# Reshaping a nanobody against a carrier domain-containing protein

The target, a carrier domain-containing protein: MALTPHAAGRHRVRERRSATMSTAEEISTLLVANFGTDPLAIAPEVSLRHLRLDSLALEELRLIIEDRMGVDLDDVQLSSRDTVGRLVDLVHRKAAA

The starting nanobody: QVQLVESGGGLVQAGGSLRLSCAASGSIFSILISGWYRQAPGKERELVAAILRNGGTDYADSVKGRFTISRDNAKNTVYLQMNSLKPEDTAVYYCNFLVKQSPDPPGGISYYWGKGTPVTVSS

Co-folded model of the target and the binder:
């Protein structure tokens, strides 16, 4: 089985690089700046509870994300058991809509 | 752009009362959420009380009936009235505010912490 790059091969373009911060990078920045989260502790599999975000902090995080990233999270329920990765996916989907 | 200053901490005997204050200054359009946290030596910081934009309040089970959070929006100040104090309430108390700095998006919503005010309850 071969991992086939797209036909243009190694001589060509990569379109995998963004000129702006990714959703994951933006959320990590907000966590560090607003909640003092250790950036080394942030990983997709880590739960928001492990980052010490209680229910009030989650409500605050929702408001900050909505404000900074221009998304509507009214229909999103965040739980301390959610992972950083799930939070990123939810926000990314809302930003793409 | 926003600074929070706590006051009102100190030493008190068990059964006594203290009133903590947290005043915000700087670029403030509105305060969306305010809270008090505490951290005792060797323990993790815990939420004590919160007051939401709509005036709703929430309290840790350990302080319900003894502590009251309130606010004065004209002074950008939040209070924690602590009655029937116990030695277990000994901690450094920190206020925090979620602040909106302008009326239009992006509103500059940011989370600010005070530096803490120590409270010691002696038996």
């Amino acid at each position: 089985m071969a991992l086939t790059p797209h036909a243009a091969g190694r001589h060509r373009v990569r379109e995998r690089r963004s000129a702006t911060m990714s959703t994951a990078e933006e959320i990590s920045t907000l966590l560090v700046a607003n909640f003092g989260t250790d950036p080394l502790a942030i990983a997709p599999e880590v739960s928001l509870r492990h980052l010490r975000l209680d229910s009030l902090a989650l409500e605050e995080l929702r408001l900050i994300i909505e404000d900074r990233m221009g998304v509507d999270l009214d229909d999103v329920q965040l739980s301390s058991r959610d992972t950083v990765g799930r939070l990123v996916d939810l926000v990314h989907r809302k930003a793409a809509a | 752009q926003v600074q929070l200053v706590e006051s009102g901490g100190g030493l008190v005997q068990a059964g006594g009362s203290l009133r903590l204050s947290c005043a915000a200054s700087g670029s403030i359009f509105s305060i969306l959420i305010s809270g008090w946290y505490r951290q005792a030596p060797g323990k993790e910081r815990e939420l004590v009380a919160a007051i939401l934009r709509n005036g709703g309040t929430d309290y840790a089970d350990s302080v319900k009936g003894r502590f009251t959070i309130s606010r004065d929006n004209a002074k950008n100040t939040v209070y924690l009235q602590m009655n029937s104090l116990k030695p277990e309430d000994t901690a450094v108390y920190y206020c925090n505010f979620l602040v909106k700095q302008s009326p239009d998006p992006p509103g500059g919503i940011s989370y600010y912490w005070g530096k803490g005010t120590p409270v010691t309850v002696s038996s």

The site is mostly helical, with hydrophobic Phe35, Leu56, Leu63 and Ile64 among acidic Glu59, Glu60 and Asp67. Asn34, Ser55, Ala57 and Arg68 also lie in helices, Arg52 and Asp54 in loops.

All structures and binding changes here are computed, not observed. Numbering is sequential along each chain, not an antibody scheme. Each candidate is built on the parent sequence, the best design so far, initially a nanobody that cannot be placed reliably on the target.

## Candidate 1

With A50M + P106H + I109N + S110E, the predicted verdict is impaired binding. Neither version settles on the target, so contacts cannot explain these CDR2 and CDR3 substitutions.

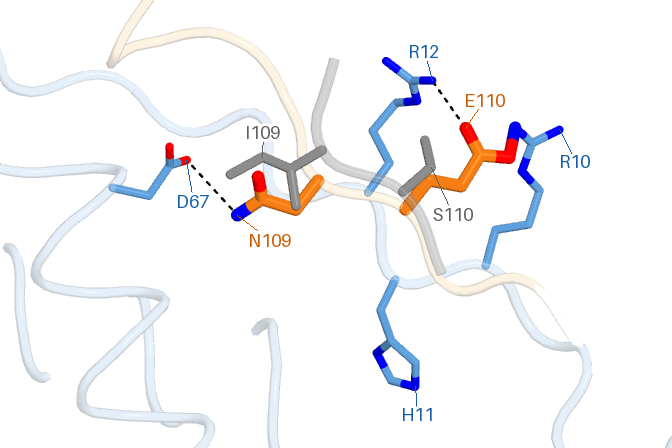
I109N and S110E near target Arg10, His11, Arg12 and Asp67, with old side chains gray, new ones orange and target residues blue. Each close-up shows one of several predicted models, with close polar atoms joined by dashes; the text follows the consensus of the predictions, so the two can differ.

## Candidate 2

Judged against the parent sequence, S110P confers diminished predicted binding. Proline may constrain CDR3 unhelpfully, but there is no dependable pose to check.

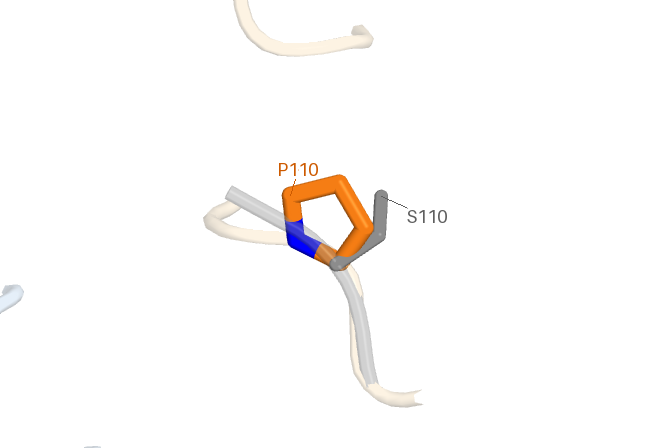
S110P, with no target residue close enough to draw.

## Candidate 3

When you put in G107S + G108L + S110P + Y111H, predicted affinity falls. Losing two glycines and adding proline probably stiffens CDR3, though the placement remains too uncertain to assign a cause.

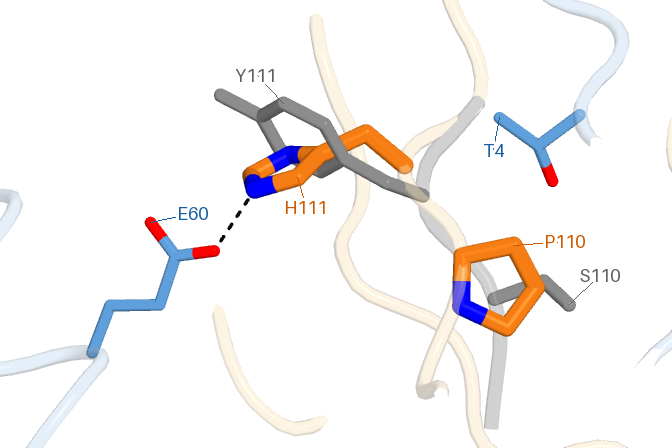
Y111H and S110P with target Thr4 and Glu60.

## Candidate 4

Swapping in N54G + P106G + G107R + Y111D is expected to leave an about equally good binder. These CDR2 and CDR3 substitutions establish no convincing interface, and the parent sequence stays.

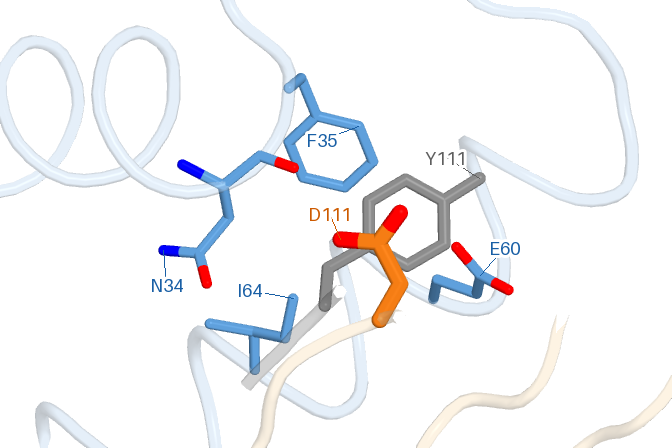
Y111D with target Asn34, Phe35, Glu60 and Ile64.

## Candidate 5

In the modelled complex, L52Y + L98V + G108L binds less favorably. One leucine grows in CDR2, another shrinks in CDR3 and a glycine gains bulk, but without a reliable pose the loss is unexplained.

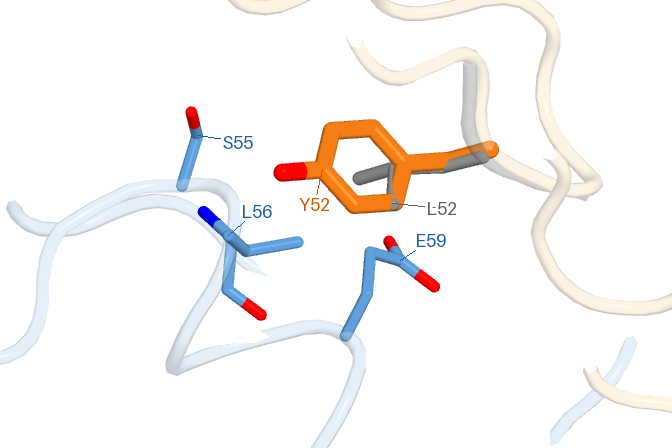
L52Y with target Ser55, Leu56 and Glu59.

## Candidate 6

With D58N + P106G + G107R, the predicted verdict is improvement, giving a new parent sequence. A defined pose emerges: Asn58 in CDR2 hydrogen-bonds to target Ser55, while Gly106 and Arg107 in CDR3 graze target Asp67.

Removing a negative charge and adding a positive one plausibly suits this acidic surface. The CDR3 pair brought no gain in candidate 4, but it had different companions there, so D58N cannot take sole credit.

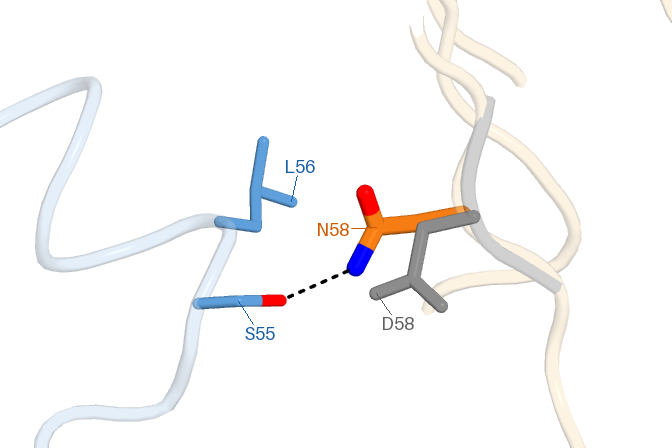
D58N with target Ser55 and Leu56.

## Candidate 7

Against the new parent sequence, Y111F confers diminished predicted binding. Tyr111 in CDR3 hydrogen-bonds to target Glu60; phenylalanine loses that bond and rests against Asn34, Glu60 and Ile64. The pose shifts, bringing binder Ile33 against target Glu59 and binder Leu98 against Leu63, but this packing apparently does not repay the lost bond.

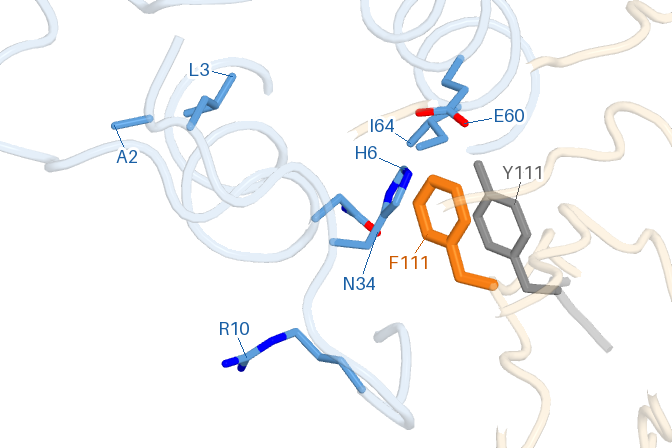
Y111F with target residues including Asn34, Glu60 and Ile64.

## Candidate 8

When you put in N54G + G106R + I109L, predicted affinity falls sharply, and the pose becomes unreliable. In the parent sequence, Asn54 makes no lasting contact and Gly106 skims target Asp67. Ile109 lies against target Leu63, Ile64 and Asp67, its backbone hydrogen-bonding to the last. Either CDR3 substitution could upset that fit.

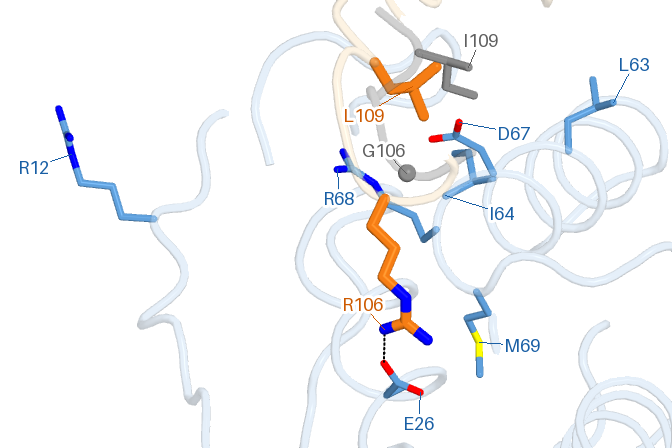
I109L and G106R with target residues including Leu63, Ile64, Asp67 and Arg68.

## Candidate 9

Swapping in L98R + G106S + G108S + S110Y is expected to leave a much weaker binder, and no clear pose survives. Leu98 had lightly touched target Leu63, Gly106 had grazed Asp67, and the Gly108 backbone had hydrogen-bonded to it; Ser110 had no stable partner. A charge beside hydrophobic surface and a less pliable CDR3 are both plausible causes.

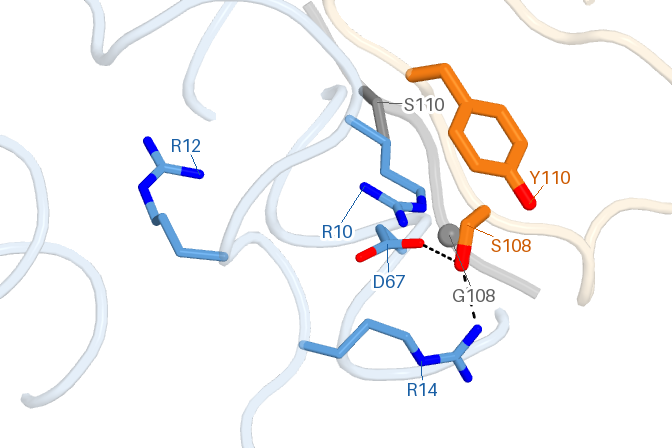
G108S and S110Y with target Arg10, Arg12, Arg14 and Asp67.

## Candidate 10

In the modelled complex, Y111I binds far more favorably and becomes the parent sequence. Isoleucine gives up the hydrogen bond to target Glu60 and nestles against Asn34, Phe35, Glu60 and Ile64. As the pose shifts, binder Ile33 meets target Glu59, framework Tyr37 contacts and hydrogen-bonds to target Asp54, and Asn58 loses its bond to target Ser55.

Phenylalanine also sacrificed the Glu60 bond, yet fared worse, so hydrophobicity alone is not the explanation. The compact, branched side chain probably fits better, engaging target Phe35 where neither ring did.

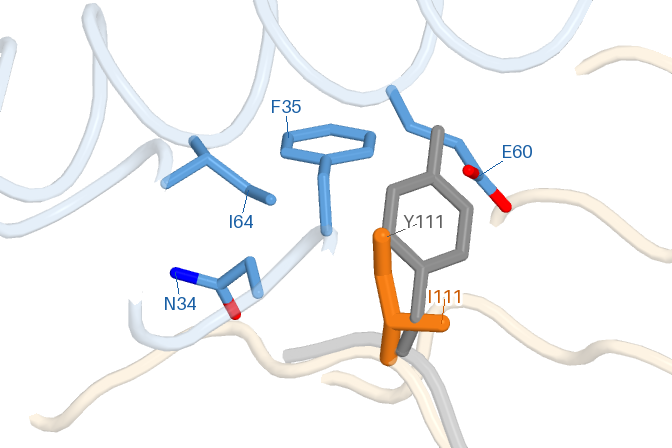
Y111I with target Asn34, Phe35, Glu60 and Ile64.

## Candidate 11

With L98A, the predicted verdict is impairment. Leu98 in CDR3 now spans target Glu60, Leu63 and Ile64, whereas alanine only just reaches Glu60. Binder Lys100 gains a salt bridge and Gly106 a backbone hydrogen bond, both with target Asp67, but binder Arg107 approaches the like-charged target Arg68. The lost hydrophobic packing, perhaps with that repulsion, seems to outweigh the gains.

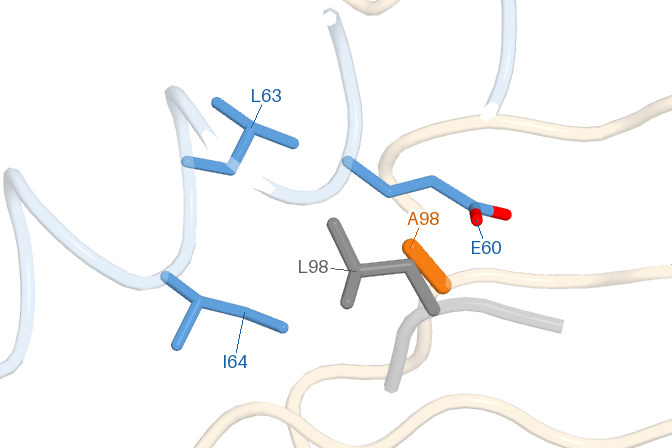
L98A with target Glu60, Leu63 and Ile64.

## Candidate 12

Judged against the parent sequence, L98Y + P105N + S110T confers greatly diminished predicted binding. Tyr98 contacts and hydrogen-bonds to target Glu60 but abandons Leu63 and Ile64. Positions 105 and 110 lose faint contacts with target Asp67 and Asn34, respectively.

The pose shifts, and CDR2 gains contacts with target Ser55, Leu56 and Glu59, while binder Tyr37 loses Asp54 and Leu56. Again new polar bonds seem poor compensation for lost packing, though L98Y is not tested alone.

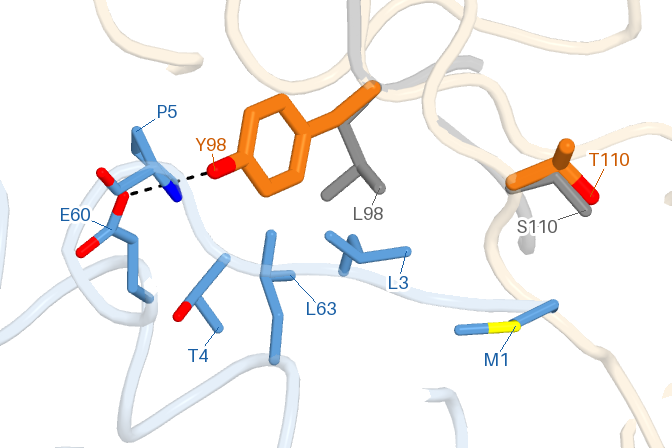
L98Y and S110T with target residues including Glu60 and Leu63.

## Candidate 13

When you put in G35F, predicted affinity falls steeply. Gly35 in CDR1 just brushes target Leu56; with phenylalanine, the binder can no longer be placed reliably. There is probably no room for a ring.

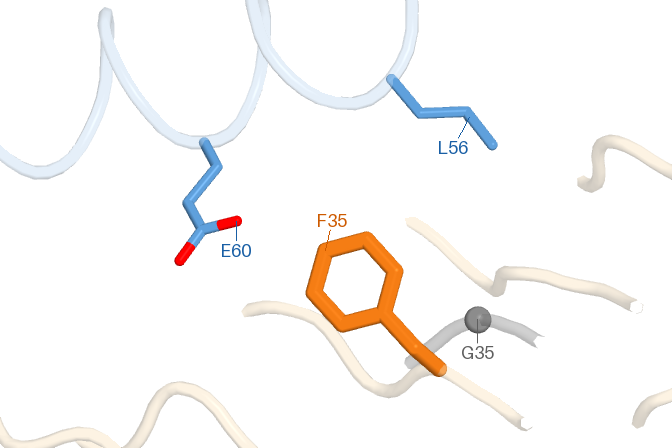
G35F with target Leu56 and Glu60.

## Candidate 14

Swapping in L32D + I33K + N96G + I111R is expected to leave a much weaker binder, and the defined pose disappears. In CDR1, Leu32 had covered target Leu63, and Ile33 had spanned Leu56, Glu59, Glu60 and Leu63. In CDR3, Asn96 had grazed Leu56 and Glu60, and Ile111 had sat against Phe35 and its neighbors. Charging three hydrophobic contacts at once is probably costly, even with acidic partners nearby.

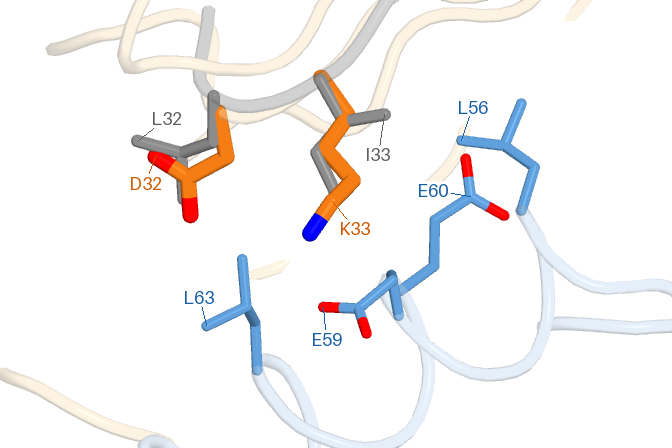
I33K and L32D with target Leu56, Glu59, Glu60 and Leu63.

## Candidate 15

In the modelled complex, S34M + R53G + Q101L + I109V binds more favorably and becomes the parent sequence. Removing Arg53 from CDR2 sacrifices contact with target Leu63 but takes a positive charge away from target Arg62. Val109 touches target Ile64 and Asp67, where Ile109 in the current pose reached only Asp67. Binder positions 34 and 101 make no persistent contact before or after. Relieved repulsion and a snugger CDR3 are plausible contributors, but neither is isolated.

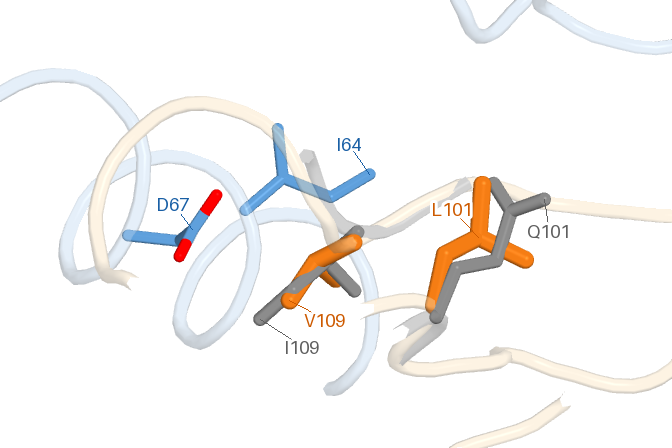
I109V and Q101L with target Ile64 and Asp67.

## Candidate 16

With L52Q + G108H + Y112W, the predicted verdict is severe impairment. Leu52 in CDR2 had leaned on target Glu59, and Gly108 in CDR3 had grazed Asp67. Neither replacement holds a contact, and position 112 has none in either version. The binder adopts a different pose, perhaps because it loses support in both loops.

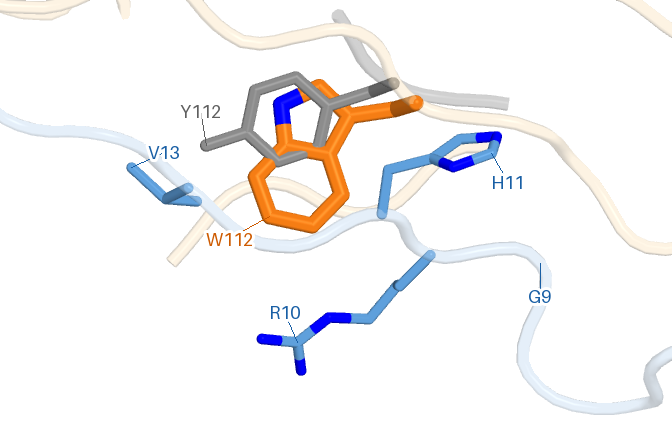
Y112W with target Gly9, Arg10, His11 and Val13.

## What the target wants

The best design overall is candidate 15: QVQLVESGGGLVQAGGSLRLSCAASGSIFSILIMGWYRQAPGKERELVAAILGNGGTNYADSVKGRFTISRDNAKNTVYLQMNSLKPEDTAVYYCNFLVKLSPDPGRGVSIYWGKGTPVTVSS

It carries D58N + P106G + G107R, then Y111I, then S34M + R53G + Q101L + I109V. It is predicted to bind far better than the start, through a confidently modelled interface.

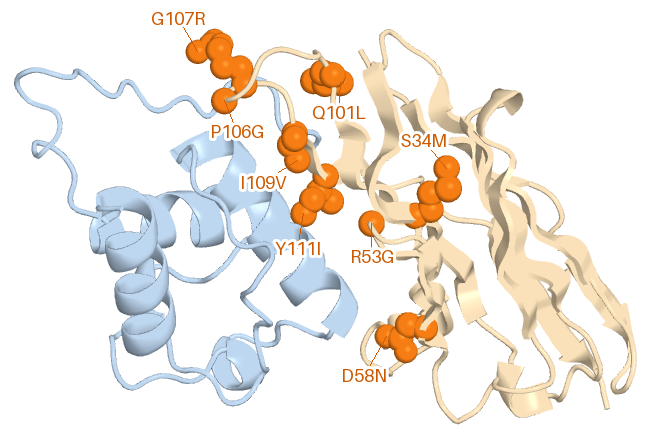
The final complex, with the target pale blue, the binder pale orange and side chains that differ from the start as orange spheres.

The predictions favor aliphatic side chains along the target's helical surface. Binder Ile111 sits against target Asn34, Phe35, Glu60 and Ile64, and Leu98 covers Glu60, Leu63 and Ile64; single substitutions support both choices. Binder Ile33 spans target Leu56 to Leu63, Leu47 and Ala50 meet Leu56, Leu52 meets Glu59, and Val109 meets Ile64 and Asp67.

Polar contacts complete the modelled interface. Binder Tyr37 hydrogen-bonds to target Asp54, Asn58 again to Ser55, and the Gly106 backbone to Asp67, while framework Glu44 forms a salt bridge with target Arg52.

The predictions argue against bulk at binder position 35, alanine at 98 and an aromatic ring in place of Ile111. Less certainly, since these substitutions came in groups, they disfavor charging the hydrophobic contacts, replacing Gly106 or Gly108, and keeping an arginine beside target Arg62.